The target is a DUF4440 domain-containing protein from Acinetobacter.

Target sequence: MNKELIEQFEQSRFQALLDQDYELFKHLCDPDLTYVHSSGKVDNLNQYFEKLQNNYYEYLKIDYKINKVQIFDELVLVYAHFNAELLIQKQPATLNNLILAVLKRNGDELKLLASQPTPIK

Starting minibinder sequence: QRTLEILIVFAGMESILPALARLREFRRVLREVAAREGYSVKFEYDFLPPSAGLPPDAIDYEENLRRARSPEQRALVEEAVEIYRRIFGRALQ

In silico complex, binder last:
């Protein structure tokens, strides 16, 4: 496990969102995913997947810069700056967040276990 | 609506990102072909260890043929394999 592999995983999950390949995105997530939105609303995997499938969120552009990575036997912590252009319920919106992403490890395989944003104002 | 289920297999996480552009084209083309026969397509993904004997980002012909529930679905699986070969430049064994 190295930083390049972690960057590739994060890029893959975001590109899946941009491509609207939500089955791929779901597969890159742990079944026990906890996804916190910048509004404070919390989704599990099925709730977030349903929103994506129904075009509640439509990602148009994502800029993601990893600032720090902490690698443990079972987990990876990713500290990143996240900028996005998207539609939320068909209305244009932007996100500018610092994110803690928690990735679950199985050797060199990763799944998104949690994402916690802090909006930057 | 009738649904064709297609499994796409990656032989490890590192094979995903390099394949995404071709995967987009494969999904688009197969959806068009399946729609002409009245099918929507549900794509499923799996990540098998290299010891499974499958090439990276391979469409699993035998598993997808086993999933086919009609002669029409079997024909669509055959077509998916041909679309895969054209887009990914790979021969299936």
């Amino acid at each position: 496990m190295n930083k390049e592999l972690i960057e590739q995983f994060e890029q893959s999950r975001f590109q899946a969102l941009l491509d609207q390949d939500y089955e791929l995105f779901k597969h890159l997530c742990d079944p026990d995913l906890t996804y916190v939105h910048s509004s404070g609303k919390v989704d599990n995997l099925n709730q977030y997947f349903e929103k994506l499938q129904n075009n509640y969120y439509e990602y148009l552009k994502i800029d993601y810069k990893i600032n720090k990575v902490q690698i443990f036997d079972e987990l990876v912590l990713v500290y990143a700056h996240f900028n996005a252009e998207l539609l939320i319920q068909k209305q244009p919106a932007t996100l500018n967040n610092l994110i803690l992403a928690v990735l679950k490890r199985n050797g060199d395989e990763l799944k998104l276990l949690a994402s916690q944003p802090t909006p930057i104002k | 609506q009738r649904t064709l289920e297609i499994l796409i297999v990656f032989a490890g996480m590192e094979s995903i990102l390099p394949a995404l552009a071709r995967l987009r084209e494969f999904r688009r083309v197969l959806r068009e072909v399946a729609a002409r026969e009245g099918y929507s397509v549900k794509f499923e993904y799996d990540f098998l260890p290299p010891s499974a004997g499958l090439p990276p980002d391979a469409i699993d012909y035998e598993e997808n043929l086993r999933r086919a529930r009609s002669p029409e679905q079997r024909a669509l699986v055959e077509e998916a394999v041909e679309i895969y070969r054209r887009i990914f430049g790979r021969a299936l064994q």

All structures and outcomes here are computed by a structural model, so the effects are likely but have not been verified by experiment.

## Round 1

Relative to the starting design, I16V with L17V makes a much poorer predicted binder. Both positions lie in the binder's first helix, where Ile16 grazes target Ser12, Leu24 and Leu28, and Leu17 rests against target Gln8 and Gln11. The model cannot place the variant reliably, so there are no new contacts to read. Valine is shorter than either residue and less suited to helices, which may cost both reach and stability.

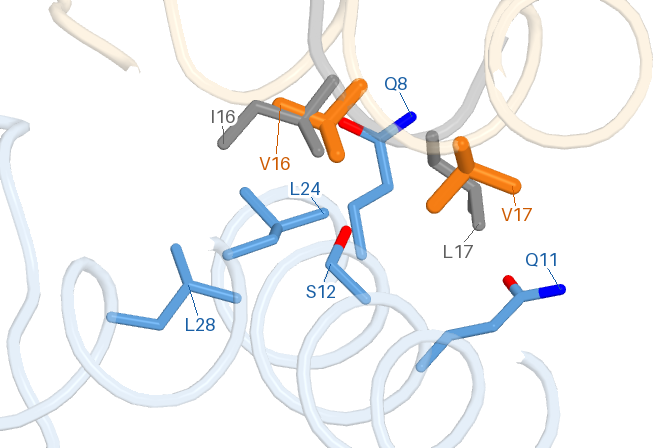
L17V and I16V near target Gln8, Gln11, Ser12, Leu24 and Leu28, with old side chains gray, new ones orange and target residues blue. Only one of the repeated predictions is pictured each time, with dashes for its possible hydrogen bonds; the text follows the consensus of the predictions, so the two can differ.

## Round 2

Consider L20Q, R24K and Y45I: predicted affinity falls sharply, and the binding mode becomes uncertain. In the starting design, Leu20 leans on target Gln15 and Arg24 forms a salt bridge with target Asp19. Tyr45, on the binder's second strand, lies against target Asp21, Glu23, Leu24 and His27, hydrogen bonding to Asp21 and, through backbone, to His27. Lysine keeps the charge, but isoleucine has neither ring nor hydroxyl, making Y45I a plausible culprit.

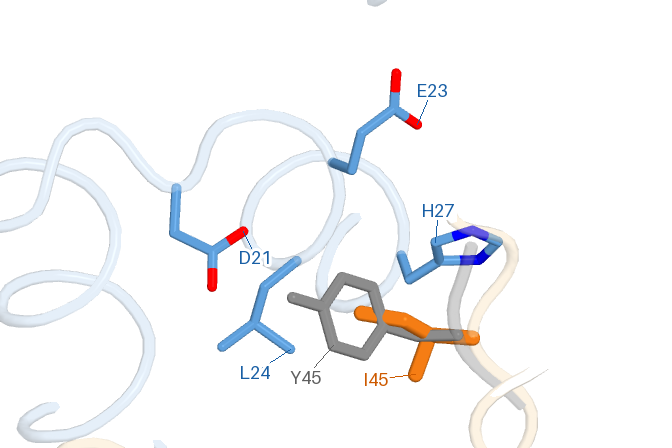
Y45I beside target Asp21, Glu23, Leu24 and His27.

## Round 3

Together, F10K, M13Q and Y45E push predicted binding steeply downward, leaving no dependable complex. The binder's Phe10, in its first strand, only brushes target Leu24, while Met13 in the first helix nestles against target Leu5, Phe9 and Leu110. Glutamate at 45 would bring negative charge toward target Asp21 and Glu23, a likely repulsion, though the three changes cannot be separated.

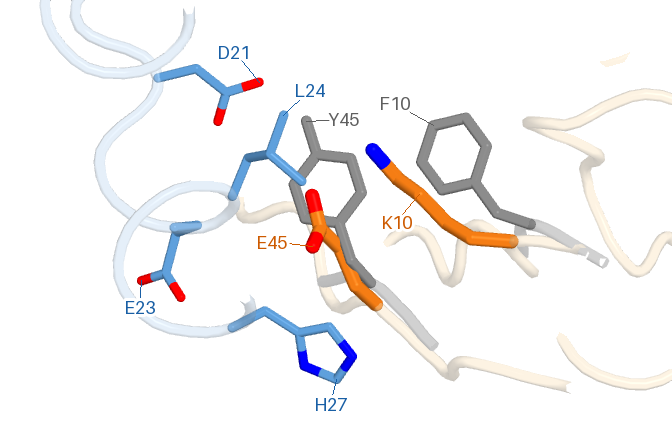
Y45E and F10K overlaid on the earlier design's pose, with target Asp21, Glu23, Leu24 and His27.

## Round 4

The computed effect of L17R, L23W and F43H is strongly unfavorable, with no trustworthy placement on the target. Arginine puts a charge where Leu17 met target Gln8 and Gln11. The binder's Leu23 only skims target Asp21 and Leu24, and its Phe43 skims target Glu23, so replacing them might disturb the binder's own packing more than the interface.

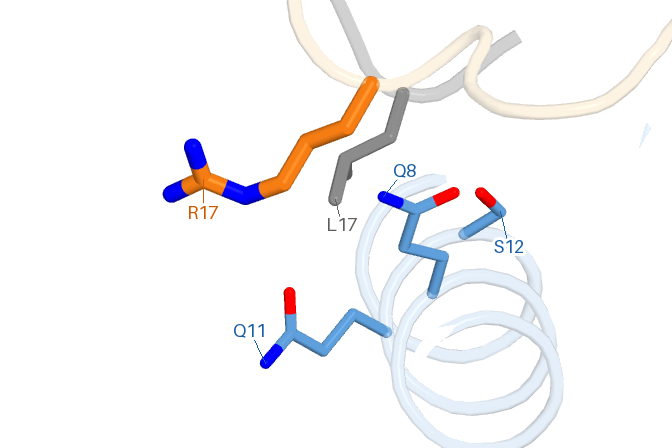
L17R overlaid on the earlier design's pose, with target Gln8, Gln11 and Ser12.

## Round 5

With M13Q, I16L and L17Y, the binder is predicted to grip the target better, and this becomes the working design. Gln13 gives up methionine's contacts with target Leu5 and the packing against Leu110, but keeps Phe9, reaches Glu109 and hydrogen bonds to the backbone of Leu110. Leu16 settles against target Leu24 and Leu28, which isoleucine only grazed. Tyr17 trades target Gln11 for Phe9 and Ser12 while keeping Gln8, and the binder's Glu14 now meets target Leu5.

An amide suits an exposed backbone group, and leucine and tyrosine suit nonpolar neighbors, so all three may contribute. M13Q was also in round 3, a reminder that a losing combination does not condemn each member.

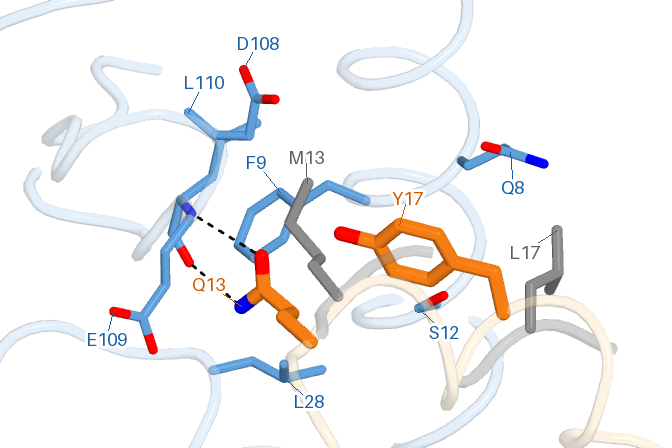
M13Q and L17Y with target Gln8, Phe9, Ser12, Glu109 and Leu110.

## Round 6

For K42M with Y45R, the model's verdict is a large loss against the working design, with the docking unresolved. Lys42, on the second strand, hardly reaches target Glu23. Arginine at 45 might seem a good partner for target Asp21 and Glu23, but it probably cannot reproduce the fit of tyrosine's ring against target Leu24 and His27.

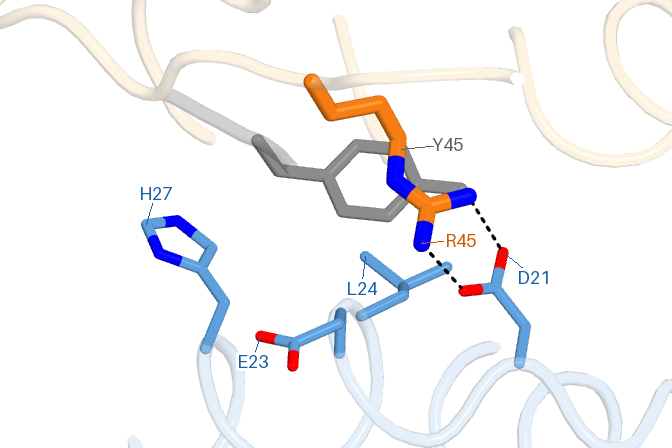
Y45R beside target Asp21, Glu23, Leu24 and His27.

## Round 7

Compared with the working design, L16K and L20F yield a far weaker predicted binder, one the model cannot position with confidence. Lysine would put a charge against target Leu24 and Leu28, where shedding water is costly. Phenylalanine may be too bulky where the binder's Leu20 now sits against target Ser12.

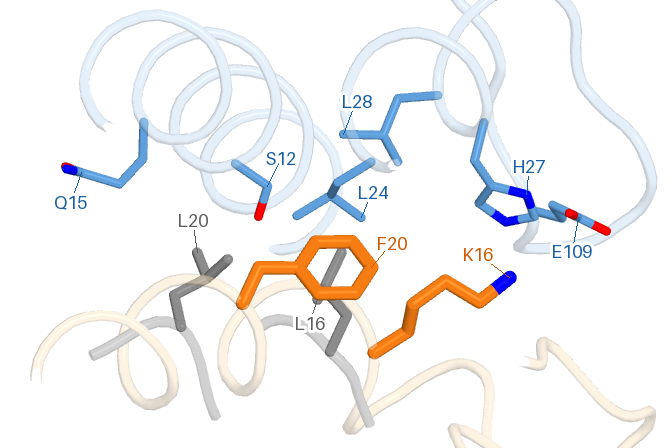
L20F and L16K with target Ser12, Gln15, Leu24 and Leu28.

## Round 8

Take L20R, R28E and E44L: predicted affinity rises, and all three join the working design. Leu20 simply rested on target Ser12. Arg20 keeps that contact and hydrogen bonds to target Gln8, Gln11 and Ser12, as well as the backbone of Gln8. Its long side chain ends in a group rich in hydrogen bond donors, well matched to this polar helix face.

Binder position 28 has no lasting target contact before or after, and Leu44 gains only a light touch on target Glu23. Arg20 is therefore the likeliest contributor, although it is not tested alone.

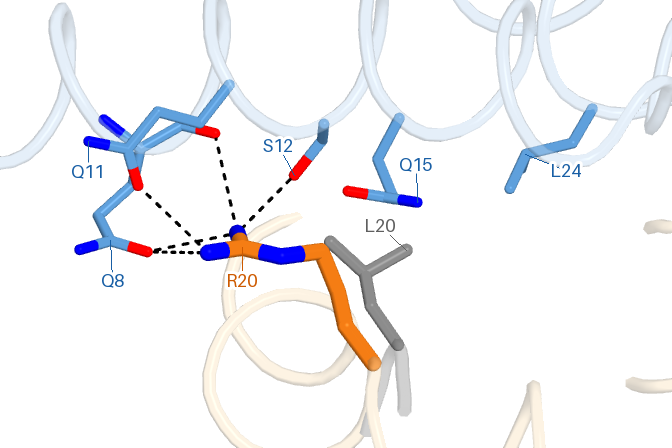
L20R with target Gln8, Gln11, Ser12 and Gln15.

## Round 9

Q13L, R20T and K42Y drive modelled binding far down, and no clear binding mode survives. Leucine's side chain cannot make Gln13's hydrogen bond to the backbone of target Leu110, and threonine is probably too short to span target Gln8, Gln11 and Ser12. K42Y alters only a marginal contact with target Glu23.

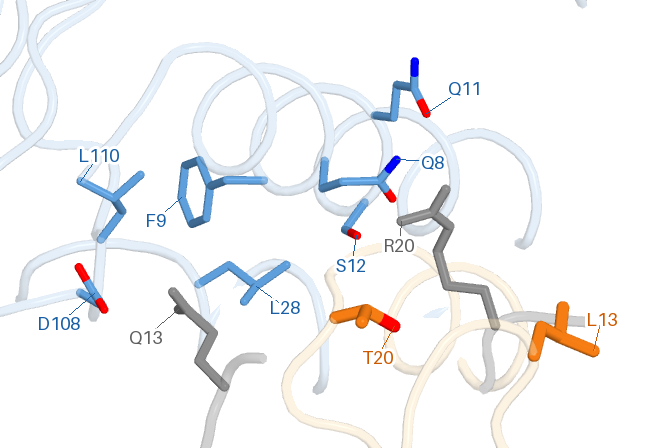
Q13L and R20T overlaid on the earlier design's pose, with target Gln8, Phe9, Gln11, Ser12 and Leu110.

## Round 10

The predicted effect of E14D, L16F and R27E is very unfavorable, and the complex is poorly defined. The binder's Arg27, in the first helix, forms a salt bridge with target Asp21, which glutamate would turn into a repulsion. Aspartate at 14 keeps a negative charge near target Asp108 with less reach toward Leu5. Phenylalanine at 16 may crowd target Leu24.

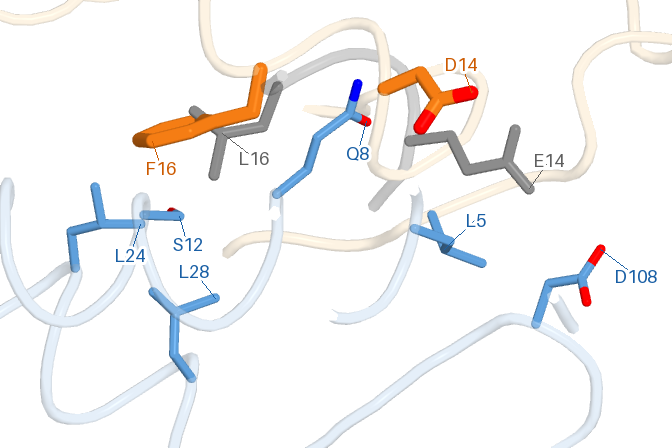
L16F and E14D with target Leu5, Leu24, Leu28 and Asp108.

## Round 11

With P18A and Q73G, the binder is expected to hold the target much less well, and its placement is unreliable. Neither Pro18 in the first helix nor Gln73 in the third has a steady target contact, so the contacts do not explain this. A change in the binder's own shape or stability is possible.

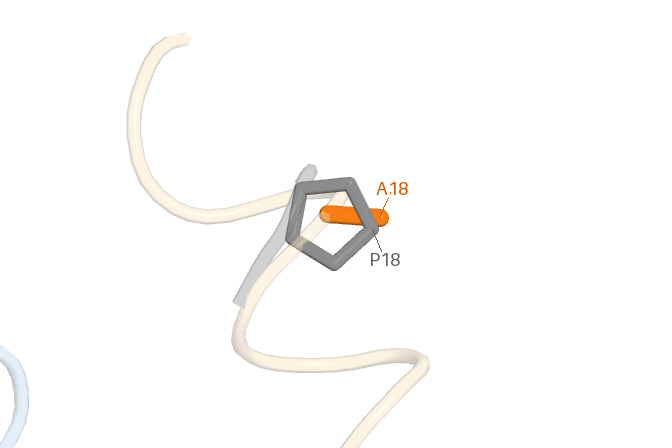
P18A, with no target residue close enough to be drawn.

## Round 12

E14H, L23I and F47L register as a large predicted loss, without a credible bound arrangement. Phe47, on the second strand, lies against target Leu24 and His27, and leucine offers a smaller surface with no aromatic face. Histidine removes the negative charge near target Asp108, and L23I reshapes a residue at the margin of the interface. Any benefit from either is hidden here.

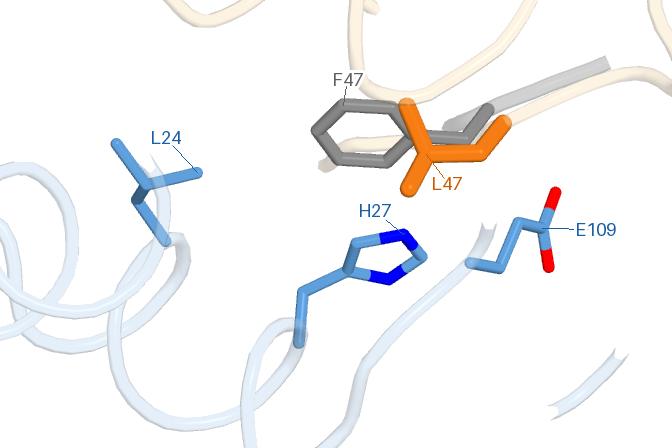
F47L with target Leu24, His27 and Glu109.

## Round 13

Relative to the working design, E14S, R24H and Y45N make a much worse predicted binder, with no settled position. Histidine is short and mostly neutral, so it is unlikely to keep Arg24's salt bridge to target Asp19. Asparagine can hydrogen bond but cannot cover target Asp21, Glu23 and Leu24 as tyrosine does. Serine at 14 may lose touch with target Leu5.

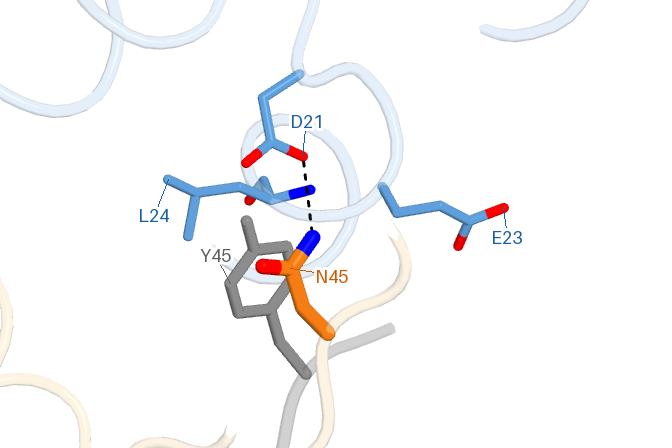
Y45N beside target Asp21, Glu23 and Leu24.

## Round 14

Consider E14I, R20S and D46T: computed affinity drops greatly, and the docking is uncertain. Serine, like threonine earlier, probably lacks the reach for Arg20's hydrogen bonds to target Gln8, Gln11 and Ser12. Isoleucine could in principle suit target Leu5, and the binder's Asp46 only brushes target His27, so suspicion falls mainly on R20S.

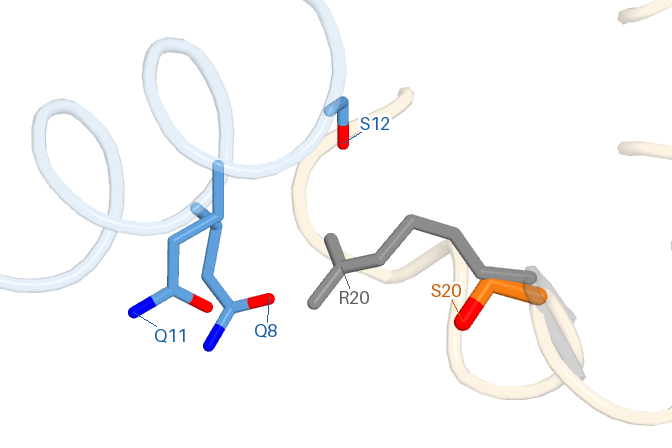
R20S overlaid on the earlier design's pose, with target Gln8, Gln11 and Ser12.

## Round 15

E14R and D57V move predicted binding upward, and both enter the working design. Arg14 keeps glutamate's contact with target Leu5 while ending the like-charge encounter with target Asp108, though no salt bridge appears. The binder's Gln13 also gains a backbone hydrogen bond with target Glu109. Loop position 57 stays clear of the target as either residue.

Relief of repulsion is a reasonable inference, but D57V could help indirectly. Histidine, serine and isoleucine also removed the charge at 14, all in losing combinations, so that relief does not guarantee a gain.

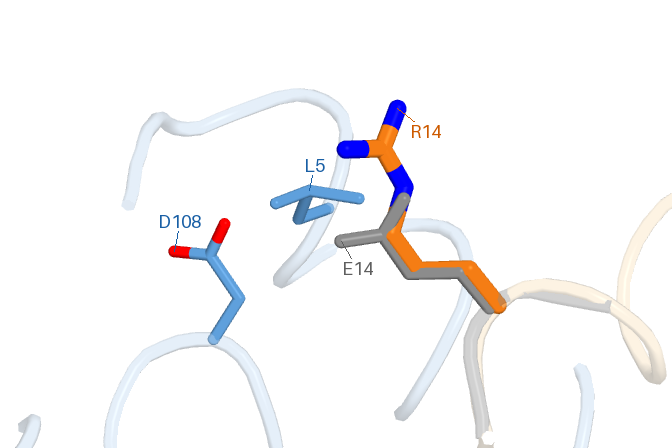
E14R with target Leu5 and Asp108.

## Round 16

The modelled effect of Q13V, F43H and Y45N is heavily unfavorable, leaving the complex unresolved. Valine has no amide for the backbone of target Leu110, and asparagine again removes Tyr45's ring from the patch around target Asp21 and His27. F43H, which has only a faint contact with target Glu23 at stake, is once more confounded by its companions.

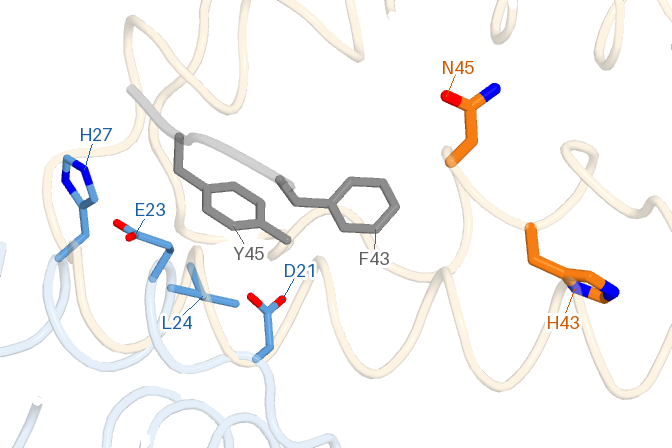
Y45N and F43H overlaid on the earlier design's pose, with target Asp21, Glu23, Leu24 and His27.

## Round 17

With Q13N, L16I and R27W, the predicted grip is far weaker and the binding mode unclear. Asparagine keeps the amide but may fall short of target Leu110. Isoleucine restores the starting residue, which only grazed target Leu24 and Leu28, and tryptophan cannot form Arg27's salt bridge with target Asp21.

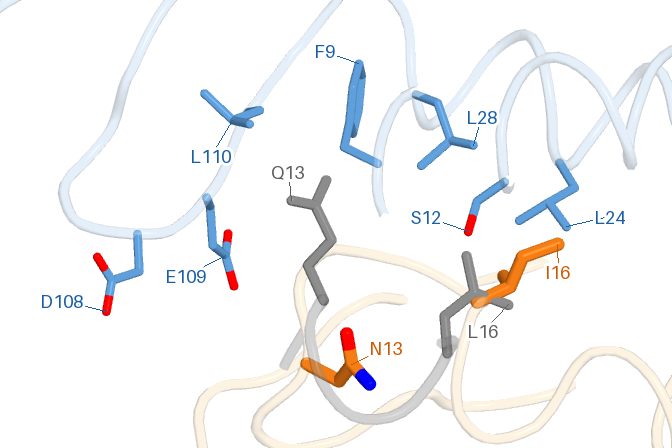
Q13N and L16I with target Phe9, Leu24, Leu28, Glu109 and Leu110.

## Round 18

For Q13M, R27E and K42R, the computed verdict is a large loss, with no reliable placement. Returning to methionine gives up the side-chain hydrogen bond to target Leu110, while K42R conserves charge near target Glu23. Since the starting design tolerated Met13, reversing the charge opposite target Asp21 seems the more serious change, as it may have been in round 10.

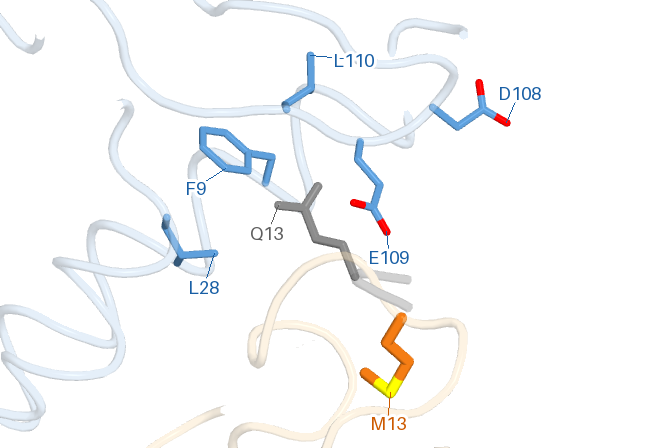
Q13M with target Phe9, Glu109 and Leu110.

## Round 19

Against the working design, L16D, F43Y and F47L give a much poorer predicted binder that the model cannot dock convincingly. Aspartate would press a charge against target Leu24 and Leu28, and leucine at 47 again takes the ring away from target Leu24 and His27. F43Y merely adds a hydroxyl to a residue that skims target Glu23.

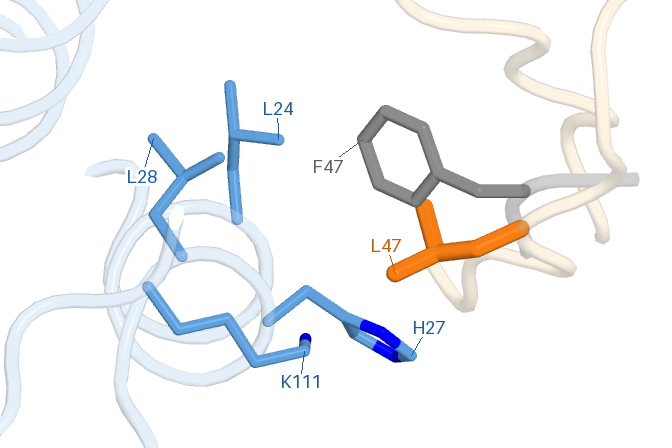
F47L with target Leu24, His27 and Leu28.

## The final design

The best design comes from round 15 and carries M13Q, E14R, I16L, L17Y, L20R, R28E, E44L and D57V. It is predicted to bind far better than the start, with a confidently modelled interface.

Final sequence: QRTLEILIVFAGQRSLYPARARLREFREVLREVAAREGYSVKFLYDFLPPSAGLPPVAIDYEENLRRARSPEQRALVEEAVEIYRRIFGRALQ

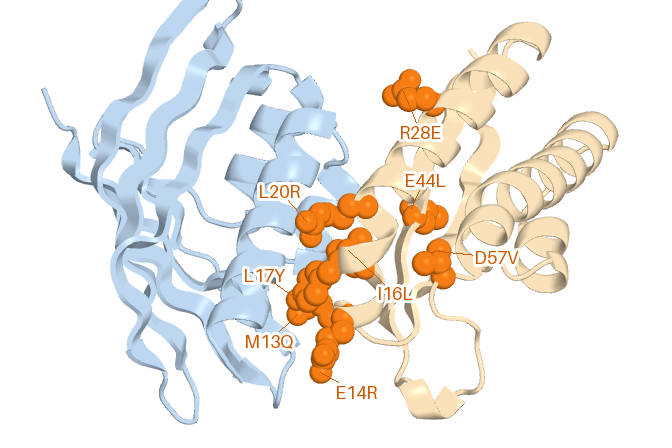
The whole final complex, with the target pale blue, the binder pale orange and side chains that differ from the start as orange spheres.

## What the predictions favor

Because changes always came in groups, these preferences are inferred. Along the binder's first helix, the predictions favor glutamine at 13 to reach the backbone of target Leu110, and arginine at 14, against target Leu5 and near Asp108. They favor leucine at 16 for target Leu24 and Leu28, and tyrosine at 17 for target Leu5, Gln8, Phe9 and Ser12. Position 20 suits a long hydrogen bond donor, arginine, facing target Gln8, Gln11 and Ser12. Arg24 and Arg27 supply positive partners for target Asp19 and Asp21.

On the second strand, the predictions favor keeping the aromatic Tyr45 and Phe47 over target Leu24 and His27, with tyrosine also bonding to Asp21 and Leu44 resting on target Glu23. They disfavor losing either ring, shortening the side chains at 13 or 20, putting a charge at 16, and placing acidic residues opposite the target's aspartates.